Antibody Fv variants against an anti-sigma factor antagonist

The target, an anti-sigma factor antagonist, whose residues carry no prefix: MAESIVNIEVEDLKRVELVKVNGRIDSSNAAEFDNVLKEVVGRKHNVVLEMSGVDYISSAGLRAMIALLRECKKHKGNVRLANPSERVVEVLALAGLDSLFDVYDSEAAAVGSF

The starting binder, with its heavy (H:) and light (L:) chains each numbered sequentially: VH: QVQLQESGPGLVKPSETLSLTCTVSGFSMDDYVVHWVRQAPGKGLEWLGVILRVTFFAYNTPFTSRLTISVDTSKNQFSLKLSSVTAADTAVYYCARDNHDDLGHWGQGTLVTVSS VL: EIVLTQSPDFQSVTPKEKVTITCRASQMGNLPFHWYQQKPDQSPKLLIKHTSTLASGIPSRFSGSGSGTDFTLTINSLEAEDAATYYCQQQYAIRLTFGQGTKLEIK

All structures and outcomes below are computed rather than measured, so they are plausible but untested predictions.

1. Q: H:Asp101, in CDR-H3, rests against the target's Ser58 and hydrogen-bonds to Ser59, while L:Arg95, in CDR-L3, touches Leu94. Should I expect changing H:Asp101 to Glu and L:Arg95 to Tyr to boost binding? A: No, expect about the same binding, so the parent sequence stays. The longer H:Glu101 hydrogen-bonds to Tyr56 and the Ser27 backbone, but L:Tyr95 finds no lasting contact and L:His50 loses its bond to Ser27. Gains and losses may cancel.

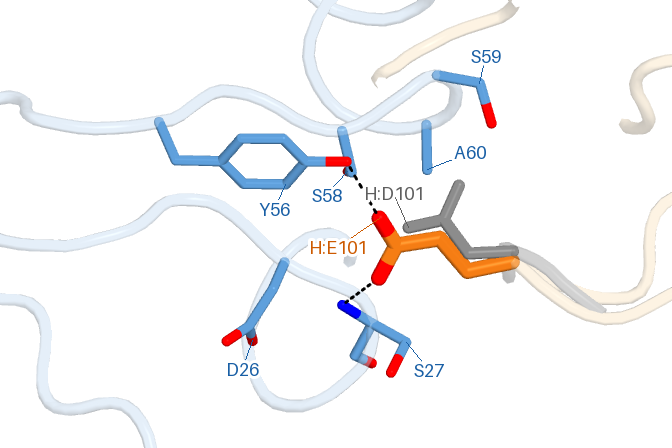
H:Asp101 (gray) to Glu (orange), with the target's Ser27, Tyr56, Ser58 and Ser59 in blue. The close-ups each come from a single predicted structure, whose polar contacts are dashed; only those that persist from model to model count as bonds in the text.

2. Q: L:Ile94, in CDR-L3, lies against Ser59 and Ala95. What does L:Ile94 to Val do to binding? A: Nothing notable; predicted binding holds steady, and the parent sequence is kept. Valine lets go of Ser59 but still meets Ala95, suggesting that a smaller branched side chain is enough.

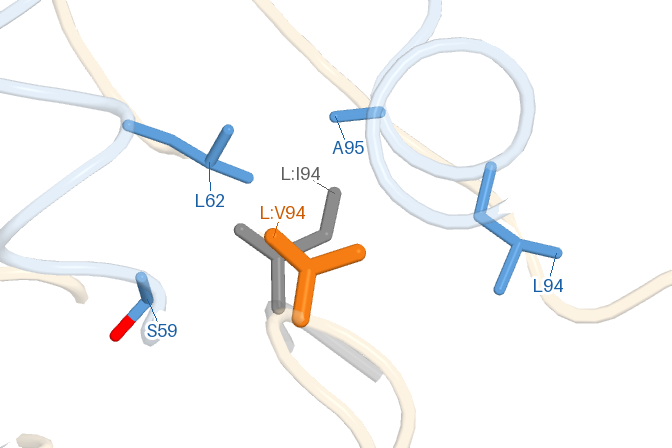
L:Ile94 to Val, near Ser59 and Ala95.

3. Q: L:Tyr92, in CDR-L3, contacts Tyr56, Glu90, Val91 and Leu94 and hydrogen-bonds to Glu90. Weaker or stronger: the binder with L:Tyr92 to Val? A: Weaker, by prediction, and the candidate is dropped. It cannot be placed reliably on the target, so its contacts are unknown. Valine probably lacks the reach to cover this patch, and it has no hydroxyl for Glu90.

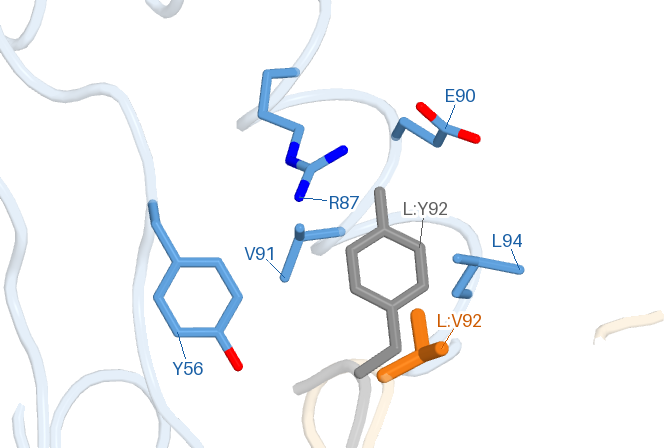
L:Tyr92 to Val, with Tyr56, Glu90, Val91 and Leu94.

4. Q: L:Ala93, in CDR-L3, touches Val91 and makes a backbone hydrogen bond to Tyr56. True or false: relative to the parent sequence, L:Ala93 to Tyr would favor binding. A: False; it is predicted to disfavor binding greatly and is not kept. No dependable binding arrangement emerges. Where the backbone comes this close to the target, a large ring probably has too little room.

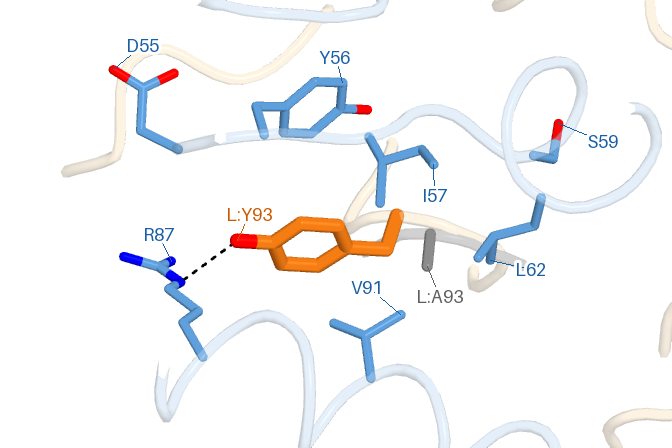
L:Ala93 to Tyr, among Tyr56, Arg87 and Val91.

5. Q: H:Asp31, in CDR-H1, makes a backbone hydrogen bond to Arg63, and L:Ile94 touches Ser59 and Ala95. Consider H:Asp31 to Ile with L:Ile94 to Val. Does the pair raise, lower, or preserve binding? A: It lowers predicted binding, and the parent sequence stands. Both positions keep their contacts, which therefore do not explain the decline. Since L:Val94 alone is neutral, suspicion falls on H:Ile31, perhaps because it removes a negative charge near Arg63.

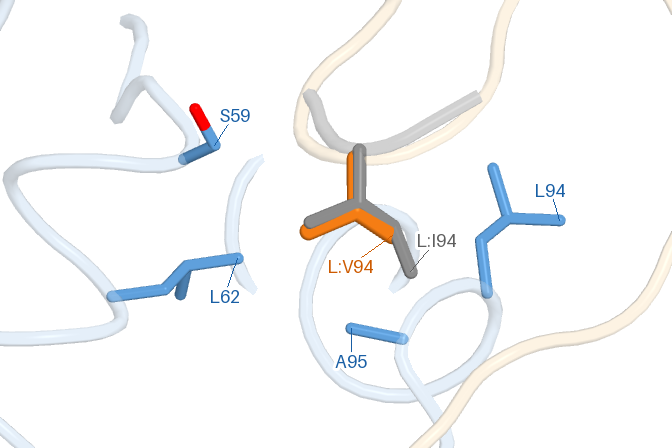
L:Ile94 to Val, beside Ser59, Leu62, Leu94 and Ala95.

6. Q: H:Arg53, in CDR-H2, touches Arg63 and Ile66, hydrogen-bonds to the Arg63 backbone and lies near the charges of Arg63 and Arg70. L:Ile94 meets Ser59 and Ala95. Should I expect H:Arg53 to Asp with L:Ile94 to Val to boost binding? A: Yes, a boost is predicted, and both changes enter the parent sequence. H:Asp53 forms a salt bridge with Arg70, and L:Val94 retains Ala95. As the valine alone makes little difference, the gain likely comes from replacing charge repulsion with attraction.

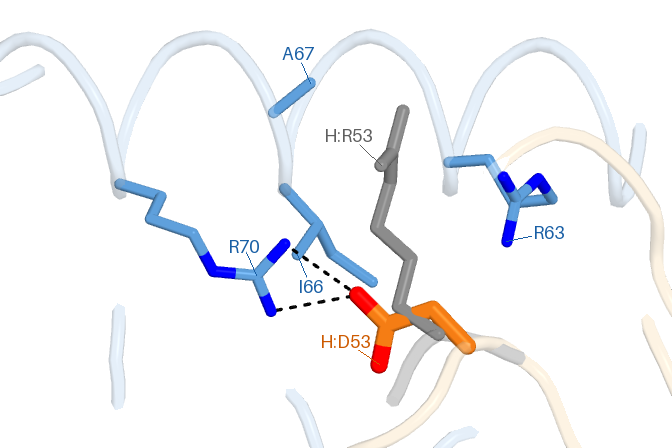
H:Arg53 to Asp, with Arg63, Ile66 and Arg70.

7. Q: L:Leu31, in CDR-L1, leans on the target's Tyr56. What does L:Leu31 to Gly do to binding? A: It sharply weakens predicted binding, so leucine stays. The modelled complex is too uncertain to show contacts. Glycine presumably leaves the tyrosine ring uncovered and may also loosen the loop.

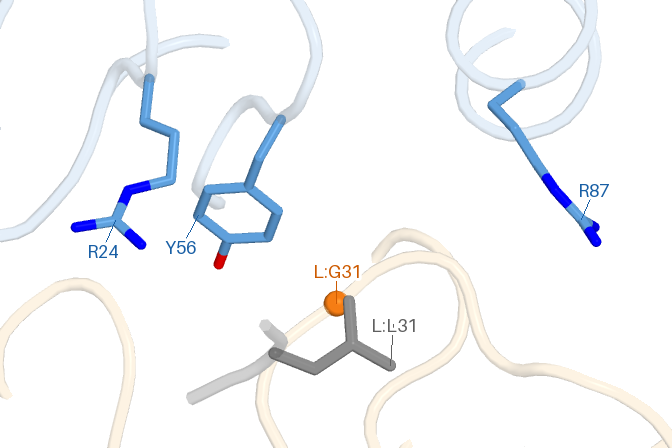
L:Leu31 to Gly, near Arg24, Tyr56 and Arg87.

8. Q: H:Val33, in CDR-H1, touches Ser59 in the current parent sequence. Weaker or stronger: the binder with H:Val33 to Asp? A: Stronger, by prediction, and the change is carried forward. H:Asp33 forms a salt bridge with Arg63. Pairing another acid with this positively charged helix seems to outweigh the loss of contact between H:His100 and Ser27.

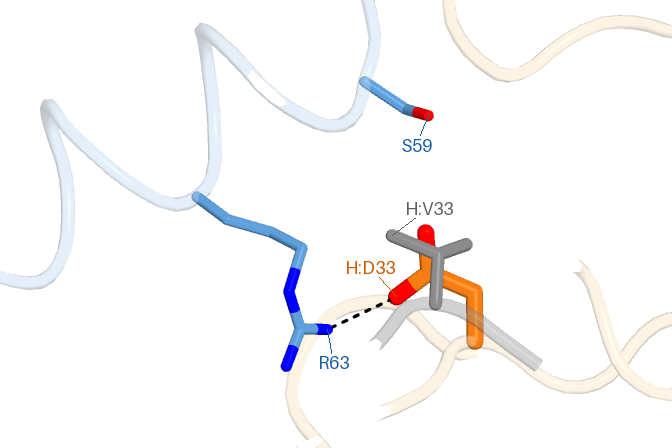
H:Val33 to Asp, beside Ser59 and Arg63.

9. Q: H:Phe57, in CDR-H2, only grazes Ala95. True or false: relative to the parent sequence, H:Phe57 to Pro would favor binding. A: True, as modelled, and proline joins the parent sequence. It too only grazes Ala95, but elsewhere H:Asp33 settles against Arg63, H:Leu52 against Leu62 and H:Asp101 against Ser27. Proline restricts the backbone, so it may help indirectly by shaping the loop.

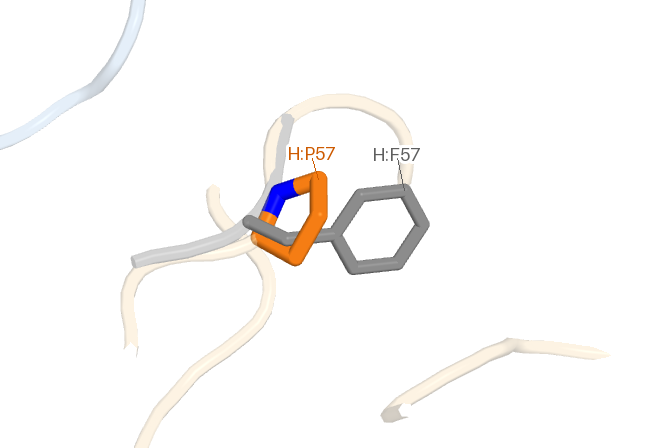
H:Phe57 to Pro, with no target residue near enough to draw.

10. Q: L:Asn30, in CDR-L1, makes a backbone hydrogen bond to Arg24. Consider L:Asn30 to Ser. Does it raise, lower, or preserve binding? A: It lowers predicted binding and is set aside. Serine keeps the bond to Arg24, but neighboring L:Gly29 loses its backbone bond to Arg87. Asparagine may support the loop shape that reaches both arginines.

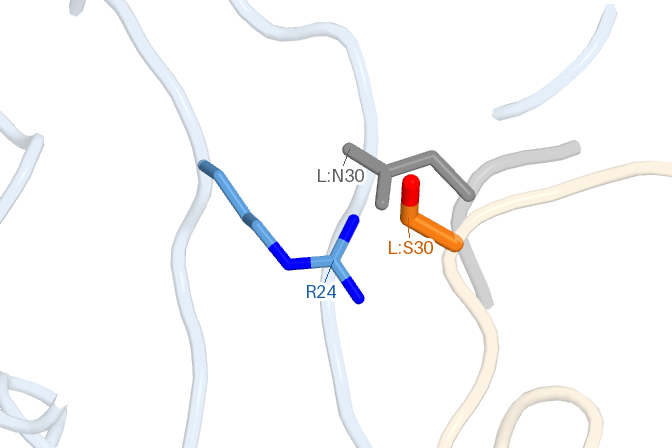
L:Asn30 to Ser, next to Arg24.

11. Q: H:Asp33 lies against Arg63 in a salt bridge, and L:Gly29, in CDR-L1, makes a backbone hydrogen bond to Arg87. Should I expect H:Asp33 to Leu with L:Gly29 to Val to boost binding? A: No, expect a decline; neither change is kept. H:Leu33 touches Ser59 and Arg63 but cannot pair with a charge, and L:Val29 scarcely reaches Arg87. Arg63 also loses its salt bridge with H:Asp53, and H:Leu52 slips off Leu62 and Arg63. Lost charge pairing is a plausible cause, but either change could contribute.

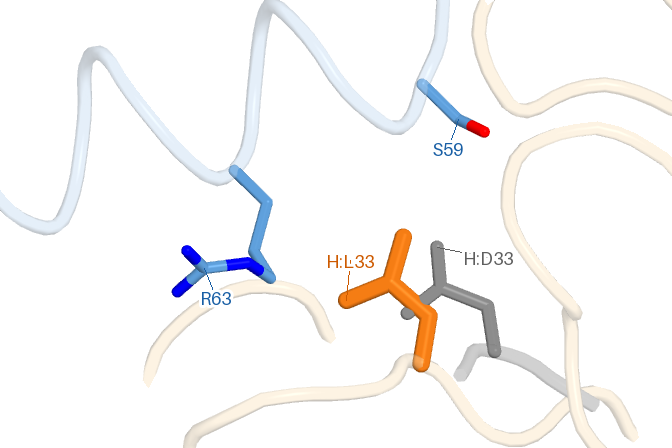
H:Asp33 to Leu, with Ser59 and Arg63.

12. Q: H:Asp98, in CDR-H3, makes only glancing contact with Ser59. What does H:Asp98 to Tyr do to binding? A: It weakens computed binding, so aspartate remains. Tyrosine hydrogen-bonds to Ser59 and H:Asp101 gains a bond to Ser27, but H:Leu52 loses Leu62 and L:Gly29 loses its bond to Arg87. The bulky ring may win its local bond at the expense of the wider fit.

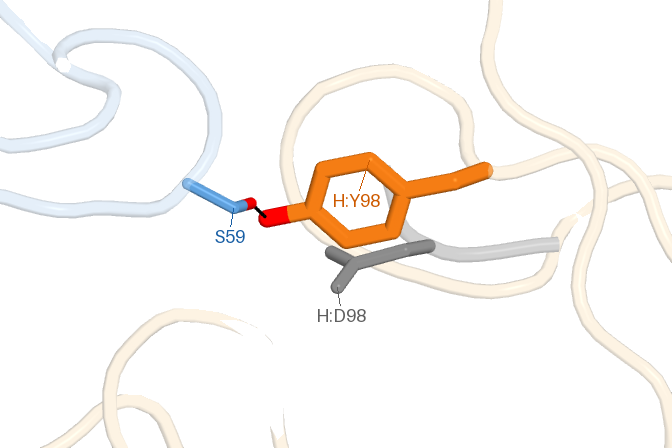
H:Asp98 to Tyr, next to Ser59.

13. Q: H:Ala58, in CDR-H2, just brushes Leu94, and L:Leu31 rests on Tyr56. Weaker or stronger: the binder with H:Ala58 to Met and L:Leu31 to Glu? A: Weaker is the prediction, and the parent sequence stays. H:Met58 reaches Ala95, while L:Glu31 keeps Tyr56 and hydrogen-bonds to Ser59. Despite further gains elsewhere, H:Leu52 parts from Leu62 and Arg63, and L:Gly29 loses its bond to Arg87. Methionine's bulk or a charge in leucine's place could be responsible; this candidate does not separate them.

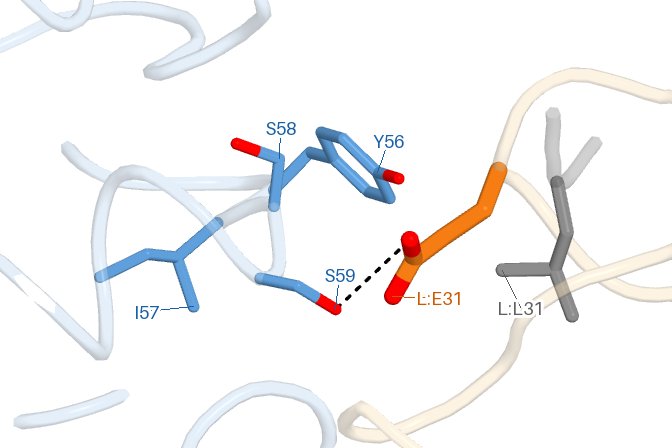
L:Leu31 to Glu near Tyr56 and Ser59, with the old binder overlaid on the new pose.

14. Q: H:Leu52, in CDR-H2, sits against Leu62, Arg63 and Ile66. True or false: relative to the parent sequence, H:Leu52 to Gly would favor binding. A: False; a large loss is predicted, and leucine is retained. Glycine holds no stable contact, H:Thr55 loses its hydrogen bond to Arg70, and H:Phe56 leaves Ile66. H:Val54 now meets Arg63 and Ile66, but apparently cannot replace leucine as a hydrophobic anchor on this helix.

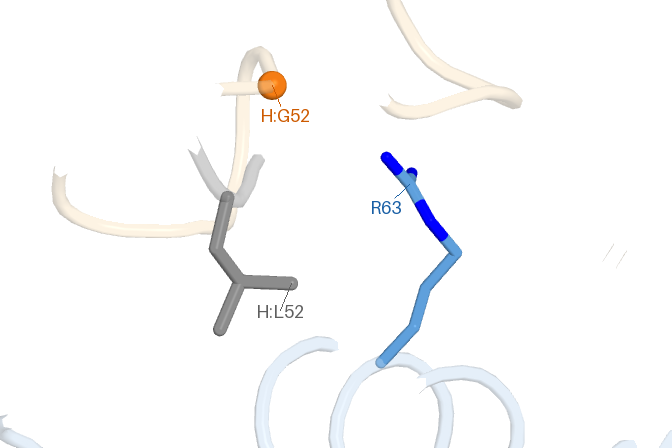
H:Leu52 to Gly near Arg63, with the old binder overlaid on the new pose.

15. Q: H:Phe56, in CDR-H2, contacts Ile66, Leu97 and Leu100. Consider H:Phe56 to Tyr. Does it raise, lower, or preserve binding? A: It preserves predicted binding, and the parent sequence is unchanged. Tyrosine covers the same nonpolar residues, suggesting that the ring does the work and the hydroxyl is merely tolerated.

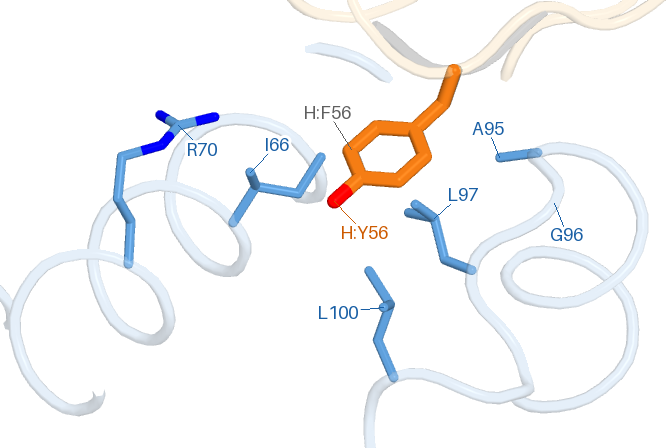
H:Phe56 to Tyr, among Ile66, Leu97 and Leu100.

16. Q: L:Tyr92 now lies along Arg87, Glu90, Val91 and Leu94, hydrogen-bonding to Glu90. Should I expect L:Tyr92 to His to boost binding? A: No, expect a decline, so tyrosine stays. Histidine retains only Leu94, and heavy-chain contacts shift, with H:Leu52 losing Leu62 and Arg63. Like valine in candidate 3, histidine seems too short to span this helix face and bond to Glu90.

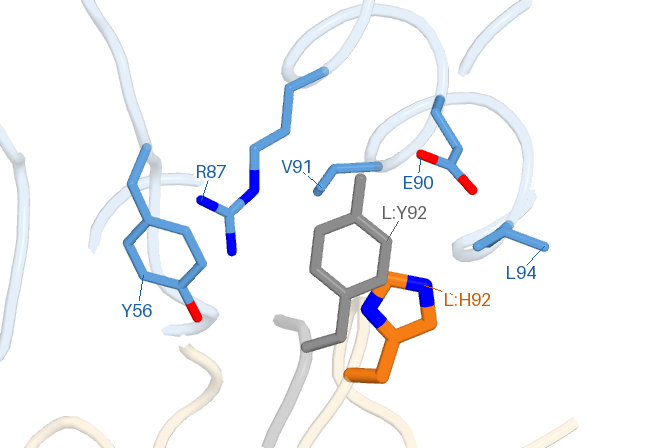
L:Tyr92 to His, with Arg87, Glu90, Val91 and Leu94.

17. Q: L:Gly29 hydrogen-bonds through its backbone to Arg87. What does L:Gly29 to Ala do to binding? A: Nothing notable; binding is expected to hold steady, and glycine is kept. Alanine makes the same backbone bond, so there appears to be room for a methyl group but no benefit from it.

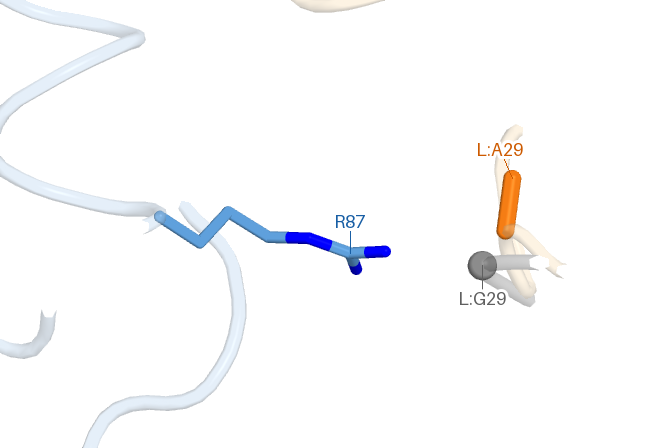
L:Gly29 to Ala, next to Arg87.

18. Q: In the current parent sequence, L:Ala93 still touches Val91 and makes its backbone bond to Tyr56. Weaker or stronger: this binder with L:Ala93 to Tyr? A: Much weaker, by prediction, and the candidate is dropped. The ring contacts Tyr56 and Val91 and hydrogen-bonds to Arg87, but the backbone bond disappears. H:Leu52 also loses Leu62 and Arg63, and H:Thr55 its bond to Arg70. As in candidate 4, bulk here probably disturbs how the whole binder sits.

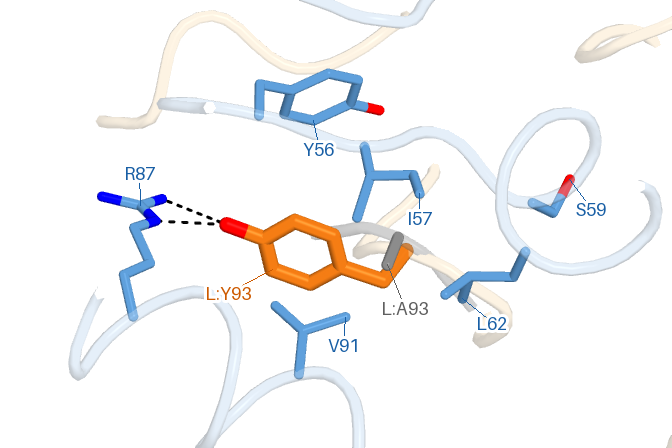
L:Ala93 to Tyr, beside Tyr56, Leu62, Arg87 and Val91.

The best design overall is candidate 9, which carries H:Val33 to Asp, H:Arg53 to Asp, H:Phe57 to Pro and L:Ile94 to Val. It is predicted to bind far better than the start, with moderate confidence in its modelled interface.

Its sequence: VH: QVQLQESGPGLVKPSETLSLTCTVSGFSMDDYDVHWVRQAPGKGLEWLGVILDVTFPAYNTPFTSRLTISVDTSKNQFSLKLSSVTAADTAVYYCARDNHDDLGHWGQGTLVTVSS VL: EIVLTQSPDFQSVTPKEKVTITCRASQMGNLPFHWYQQKPDQSPKLLIKHTSTLASGIPSRFSGSGSGTDFTLTINSLEAEDAATYYCQQQYAVRLTFGQGTKLEIK

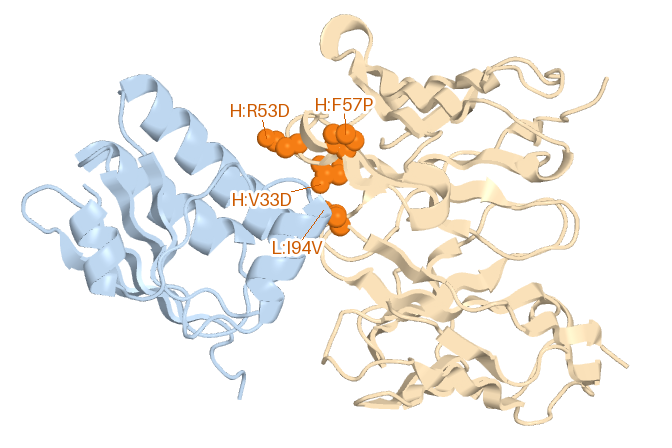
The whole final complex, with the target pale blue, the binder pale orange and side chains that differ from the start as orange spheres.

Against this target, the predictions favor acidic side chains facing Arg63 and Arg70, supplied by H:Asp33 and H:Asp53, with H:Asp31 probably helping nearby. The adjoining nonpolar surface calls for leucine at H:52, against Leu62 and Ile66, and an aromatic ring, Phe or Tyr, at H:56, against Ile66, Leu97 and Leu100. Proline is favored at H:57, probably for loop shape.

On the light chain, they favor leucine at L:31 against the target's Tyr56, tyrosine at L:92 along the Glu90 helix, and a small residue at L:93 that keeps the backbone bond to Tyr56. Asparagine is preferred to serine at L:30, while L:29 accepts Gly or Ala and L:94 accepts Ile or Val.

The predictions argue against positive charge at H:53, glycine at H:52 or L:31, shorter side chains at L:92, and bulky rings at L:93 or H:98, where a new hydrogen bond does not appear to repay the contacts lost elsewhere.